# Fitting a minibinder to the loops of a (2Fe-2S)-binding protein

A site built largely from loops poses a mixed chemical problem. Its aromatic rings offer nonpolar surface, while its backbone groups and nearby acidic side chains interact readily with water. Such was the site on this target, a (2Fe-2S)-binding protein from a Chloroflexota bacterium, or possibly one domain of it.

Target sequence: MQDDDQNILCFCEWITRDEIIAAIPHVRDLKELRQTTRACVTCFGCEGDLDDLVAEHGHKFGTALG

Starting 88-residue minibinder: PPVPGAKVTGEITKKKDHLDVTVRLYIGGVLVKTVTQKVNDQESYKKLVADAHEIAAFLDEDGLKKLKAIMKTVNDNLREVLKAIKEN

Every structure and binding effect described here was predicted by computation, not measured.

Two binder helices faced the site, meeting target Phe11, Cys12 and Trp14 in one loop and target Phe44 and Gly45 in another. Each trial altered the best design so far and was compared with it. Below, residues belong to the binder unless marked as the target's.

## Trial 1: Lys72Arg

Lys72Arg, in the second helix, left predicted binding about the same. Lysine had touched target Gly45. Arginine also reached target Gly48 and formed salt bridges with target Asp49 and Asp52. Water may have competed too well for these charges to give a net gain, and lysine stayed.

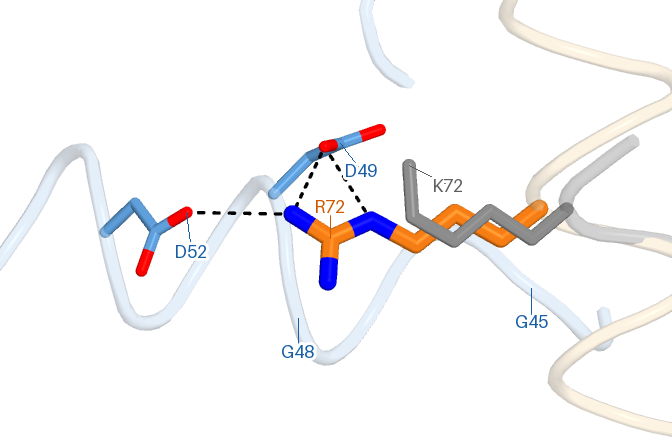
Lys72Arg near target Gly45, Gly48, Asp49 and Asp52, with the old side chain gray, the new one orange and target residues blue. Throughout, dashed lines are the polar contacts of just the one model drawn; the text follows the consensus of the predictions, so the two can differ.

## Trial 2: Leu78Ile

The second-helix swap Leu78Ile underperformed in silico and was dropped. Both isomers met target Phe11, so the contacts did not explain the loss. Isoleucine branches closer to the backbone, which may have suited the helix less well.

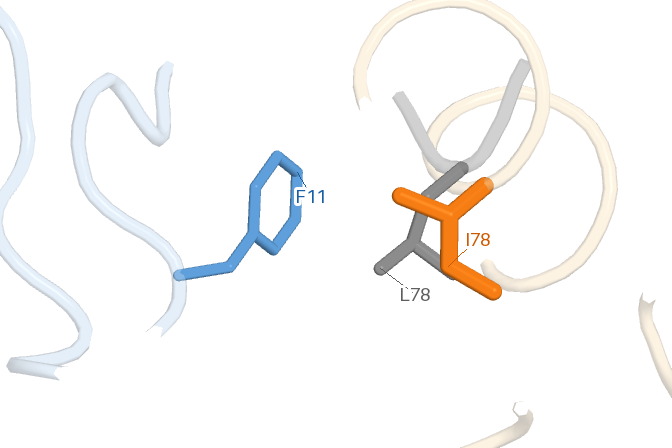
Leu78Ile beside target Phe11.

## Trial 3: Met71Glu

Predicted binding was weaker with Met71Glu, also in the second helix. Methionine had rested against target Phe44. Glutamate instead hydrogen-bonded to the backbone of target Gly45, while Asn75 lost its own bond there. Trading nonpolar cover for a charge near the ring was probably costly, and methionine remained.

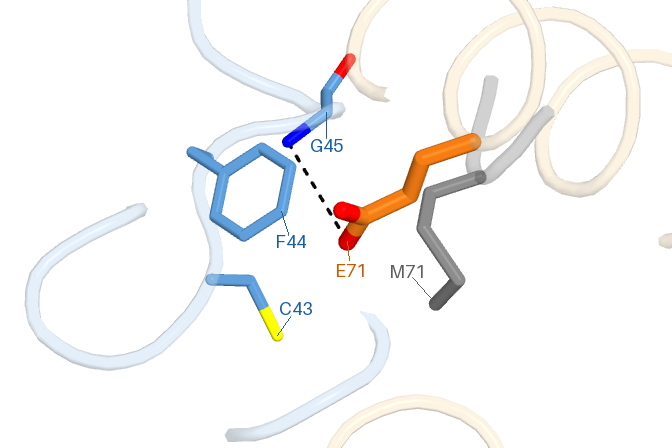
Met71Glu with target Cys43, Phe44 and Gly45.

## Trial 4: Asn75Asp

Asn75Asp, a turn farther along, outperformed the starting design in silico and was carried forward. Aspartate kept asparagine's contact with target Phe11 and lay against target Gly45, though without the former backbone hydrogen bond. Elsewhere, Tyr45 gained contact with target Cys43 as Val49 lost it, and Gln42 no longer nestled against target Cys12. The gain may have reflected this resettling, since no single contact explained it.

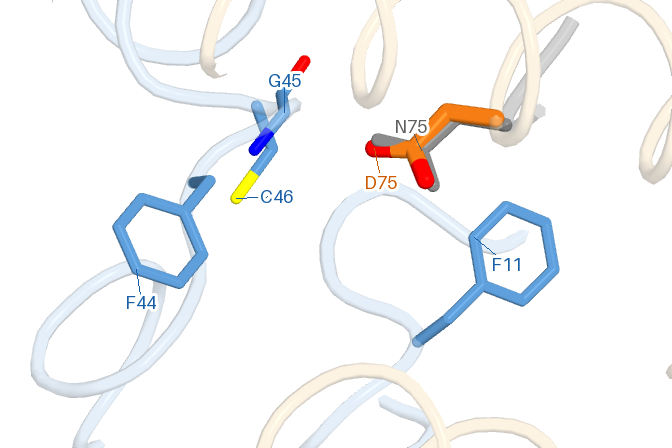
Asn75Asp among target Phe11, Phe44, Gly45 and Cys46.

## Trial 5: Gln42Phe

In the first helix, Gln42Phe weakened predicted binding and was set aside. Glutamine had touched target Trp14 and hydrogen-bonded to the backbone of target Cys12. Phenylalanine reached both residues but could not supply that bond, suggesting that a polar tip was worth more here than a ring.

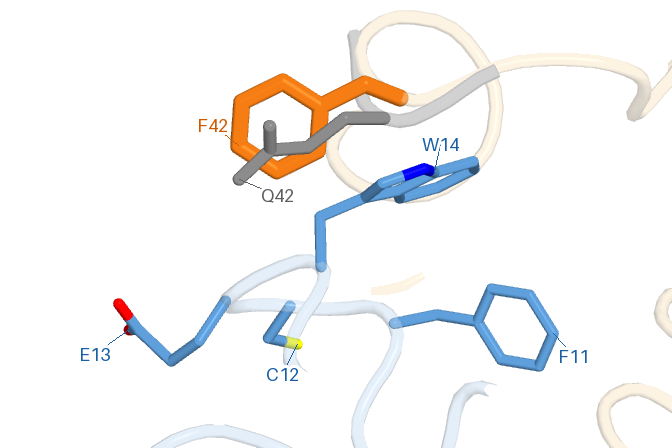
Gln42Phe with target Phe11, Cys12, Glu13 and Trp14.

## Trial 6: Lys68Tyr

The design carrying Lys68Tyr, in the second helix, underperformed in silico. Lysine had done two jobs, lying along target Phe44 and forming a salt bridge with target Glu47. Tyrosine preserved only the ring contact. The missing charge pair was the likely cause, and lysine was retained.

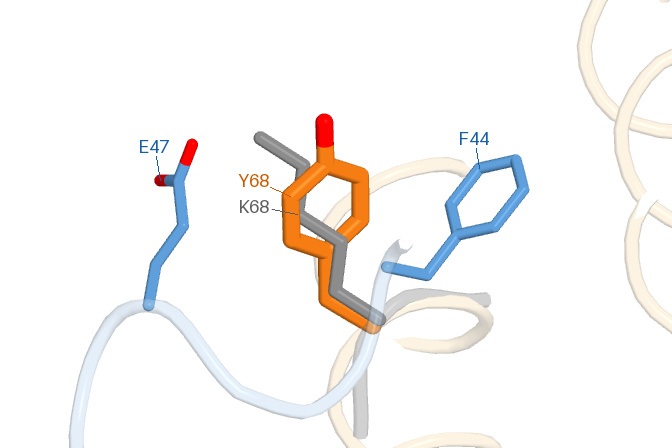
Lys68Tyr beside target Phe44 and Glu47.

## Trial 7: Lys72Asn and Leu78Pro

Together, Lys72Asn and Leu78Pro made predicted binding far weaker, and neither was kept. In the best design so far, Lys72 paired with target Asp49 and Leu78 met target Phe11. The variant could not be placed reliably on the target. Proline lacks the backbone hydrogen needed within a helix and was a plausible culprit, but its effect was not isolated.

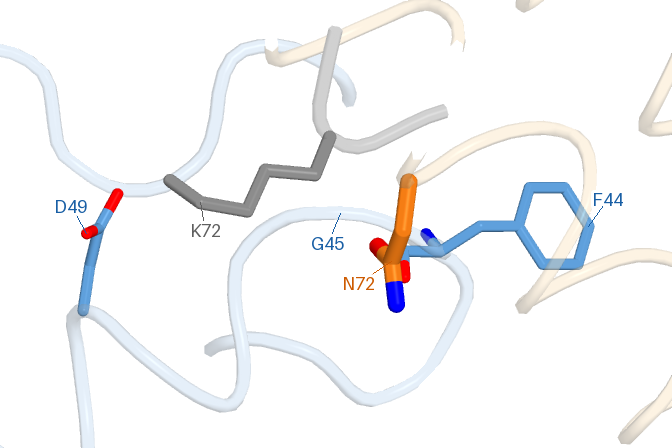
Lys72Asn with target Phe44, Gly45 and Asp49.

## Trial 8: Lys72Leu

Made alone, Lys72Leu gave weaker predicted binding and was discarded. Leucine touched target Gly45 but surrendered the salt bridge to target Asp49. Among other shifts, Lys68 left target Phe44 and Asp75 left target Gly45. Since arginine had been tolerated, position 72 appeared to prefer a positive charge.

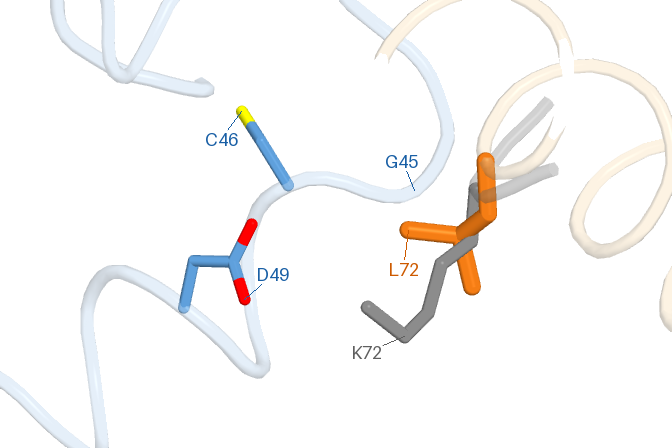
Lys72Leu near target Gly45, Cys46 and Asp49.

## Trial 9: Arg79Leu

With Arg79Leu in the second helix, predicted binding was stronger, and the swap joined Asp75 in the best design so far. Arginine had touched target Phe11, hydrogen-bonded to the backbone of target Ile8 and Leu9, and paired with target Asp49. Leucine simply lay against target Asn7 and Phe11, while Gln42 settled back against target Cys12. Arginine's polar bonds perhaps had not repaid the cost of dehydrating and immobilizing a long, charged side chain.

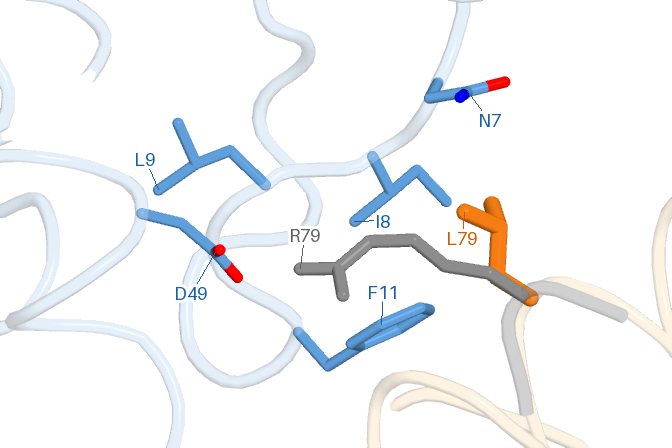
Arg79Leu with target Asn7, Ile8, Leu9, Phe11 and Asp49.

## Trial 10: Leu78Phe

Leu78Phe underperformed by a wide margin in silico, so leucine stayed. The ring kept the contact with target Phe11 and added target Trp14, while first-helix contacts shifted around target Cys12 and Cys43. These changes did not readily explain so large a loss. Taken with the isoleucine result, it suggested a space closely matched to leucine's shape.

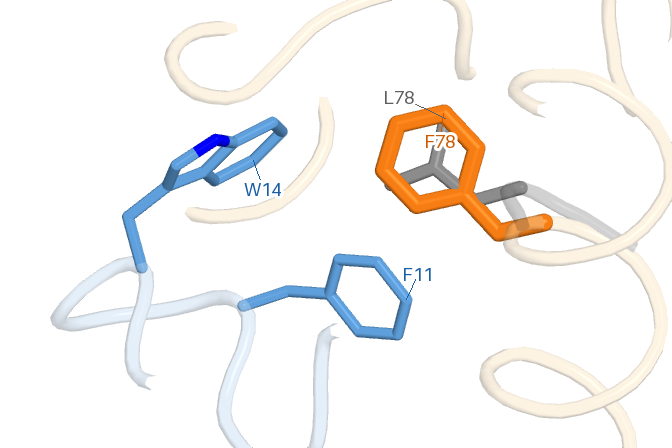
Leu78Phe beside target Phe11 and Trp14.

## Trial 11: Tyr45Ser

Predicted binding became far weaker after the first-helix swap Tyr45Ser, which was rejected. Tyrosine had spanned both loops, touching target Phe11, Cys12 and Cys43, whereas serine reached only target Phe11. New contacts from Lys46, Val49 and Lys72 apparently could not replace the large bridging ring.

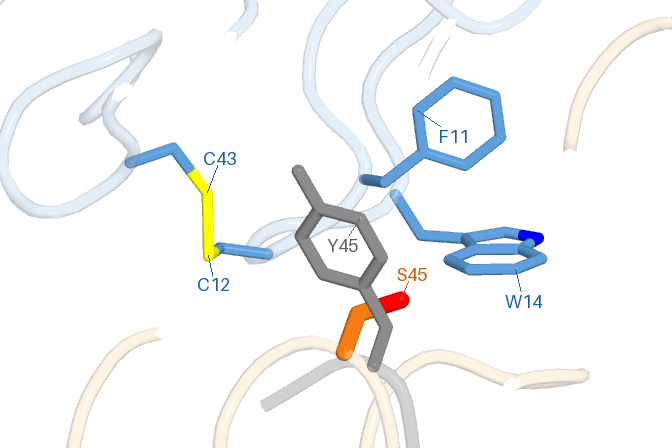
Tyr45Ser with target Phe11, Cys12, Trp14 and Cys43.

## Trial 12: Leu67Gln and Lys68Glu

The neighboring swaps Leu67Gln and Lys68Glu greatly underperformed in silico and were dropped. Glutamine still met target Phe44, as leucine had. Glutamate lost lysine's contacts with target Phe44 and Glu47 and only grazed target Gly45, from which Asp75 withdrew. Charge repulsion and poorer nonpolar cover could both have contributed.

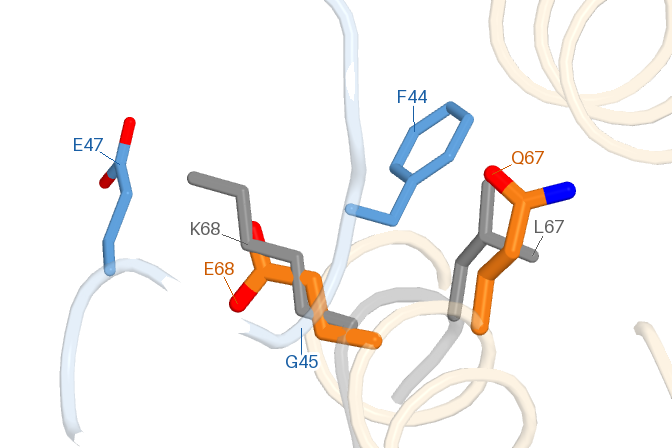
Leu67Gln and Lys68Glu near target Phe44, Gly45 and Glu47.

## Trial 13: Asp75Gln and Leu79Phe

Combining Asp75Gln with Leu79Phe led to much weaker predicted binding, and both were discarded. Glutamine stayed on target Phe11 and exchanged contact with target Gly45 for a hydrogen bond to the backbone of target Phe44, to which Tyr45 also bonded. Phenylalanine kept leucine's partners, but Lys83 lost a hydrogen bond to target Asn7. Either larger side chain may have crowded the interface.

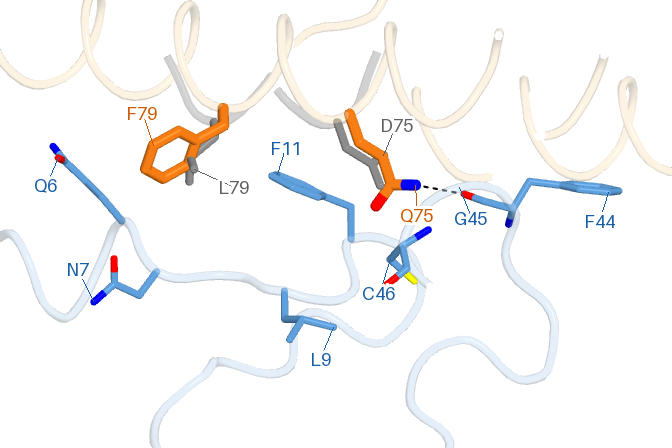
Asp75Gln and Leu79Phe with target Gln6, Asn7, Leu9, Phe11, Phe44, Gly45 and Cys46.

## Trial 14: Pro1Ser and Leu64Met

Pro1Ser with Leu64Met outperformed the best design so far in silico, and both were carried forward. Position 1, in the terminal loop, made no lasting target contact in either form. In the second helix, methionine met target Phe44 just as leucine had. Its flexible, sulfur-containing chain may have fitted the ring better, but neither swap could be credited alone.

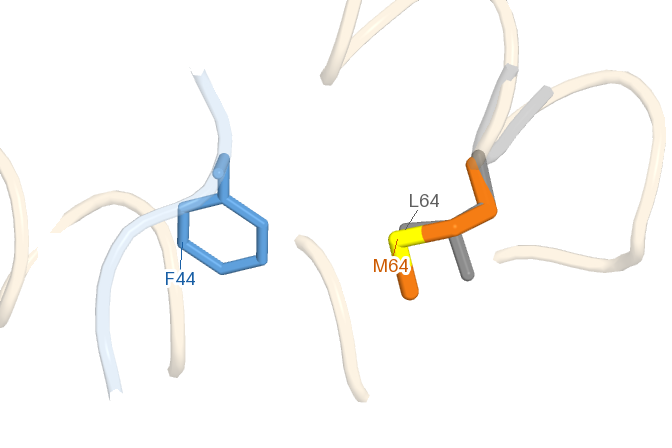
Leu64Met beside target Phe44.

## Trial 15: Glu80Gln

Predicted binding was essentially unchanged by Glu80Gln, and glutamate remained. Neither side chain consistently engaged the target from this second-helix position, which probably explained why removing the charge mattered little.

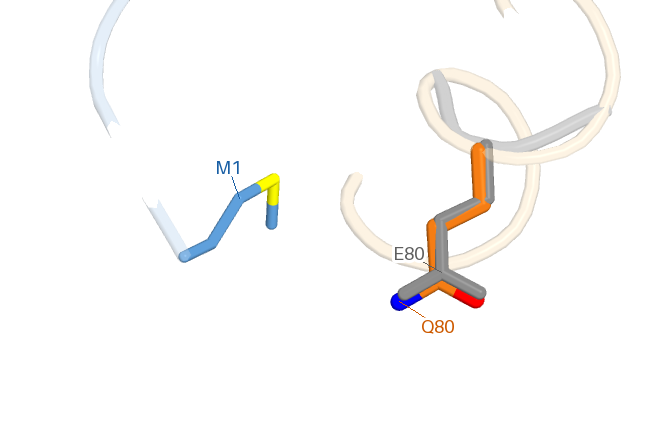
Glu80Gln shown with target Met1.

## Trial 16: Leu67Phe and Leu82Ser

The pairing of Leu67Phe and Leu82Ser sharply weakened predicted binding and was not adopted. Position 67 still touched target Phe44, but Ala52 lost contact with that ring. Farther along the second helix, serine gave up leucine's contact with target Trp14. Crowding at one site, lost cover at the other, or both may have been responsible.

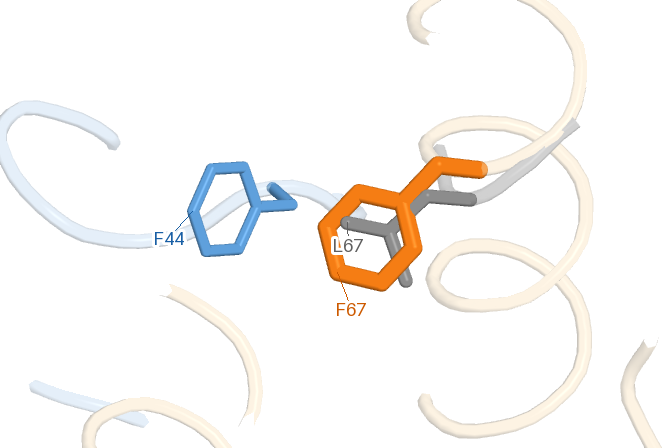
Leu67Phe beside target Phe44.

## Trial 17: Val30Glu and Tyr45Phe

A variant with Val30Glu and Tyr45Phe underperformed heavily in silico and was set aside. Val30, in the third strand, had made no stable target contact, while Tyr45 had touched target Phe11, Cys12 and Cys43. No dependable arrangement of the new complex emerged. The added charge might have disturbed the binder's fold, or the lost hydroxyl might have mattered.

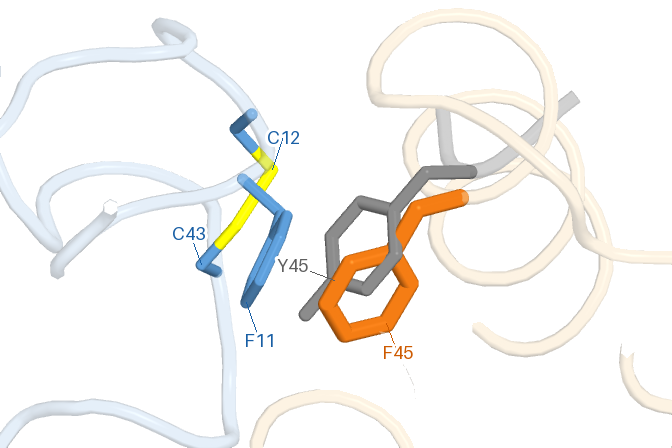
Tyr45Phe with target Phe11, Cys12 and Cys43, the variant superimposed on the earlier design's pose.

## What this target wants from a binder

The best design overall came from trial 14 and carried Pro1Ser, Leu64Met, Asn75Asp and Arg79Leu. Its predicted binding was far stronger than the starting design's, and its interface was modelled with confidence.

Final sequence: SPVPGAKVTGEITKKKDHLDVTVRLYIGGVLVKTVTQKVNDQESYKKLVADAHEIAAFLDEDGMKKLKAIMKTVDDNLLEVLKAIKEN

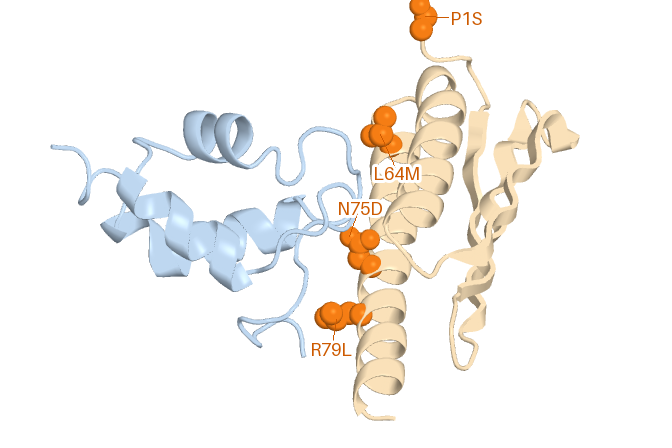
The final complex, with the target pale blue, the binder pale orange and side chains that differ from the start as orange spheres.

The predictions favored well-fitted nonpolar cover for the target's aromatic rings. Met64, Leu67 and Met71 gathered around target Phe44, together with Val49, Ala52, His53 and Ala56. Leucines at 78 and 79 suited target Phe11, Leu82 covered target Trp14, and the large ring of Tyr45 bridged the loops. Among polar residues, the predictions favored glutamine at 42 for the backbone of target Cys12, aspartate over asparagine at 75, and positive charges at 68 and 72 facing target Glu47 and Asp49.

They argued against a charge at 71, a small side chain at 45, reshaping Leu78, or removing the positive charge at 68 or 72. Extra polar bonds were an unreliable guide, since adding salt bridges at 72 changed little and giving up arginine's bonds for leucine at 79 strengthened predicted binding.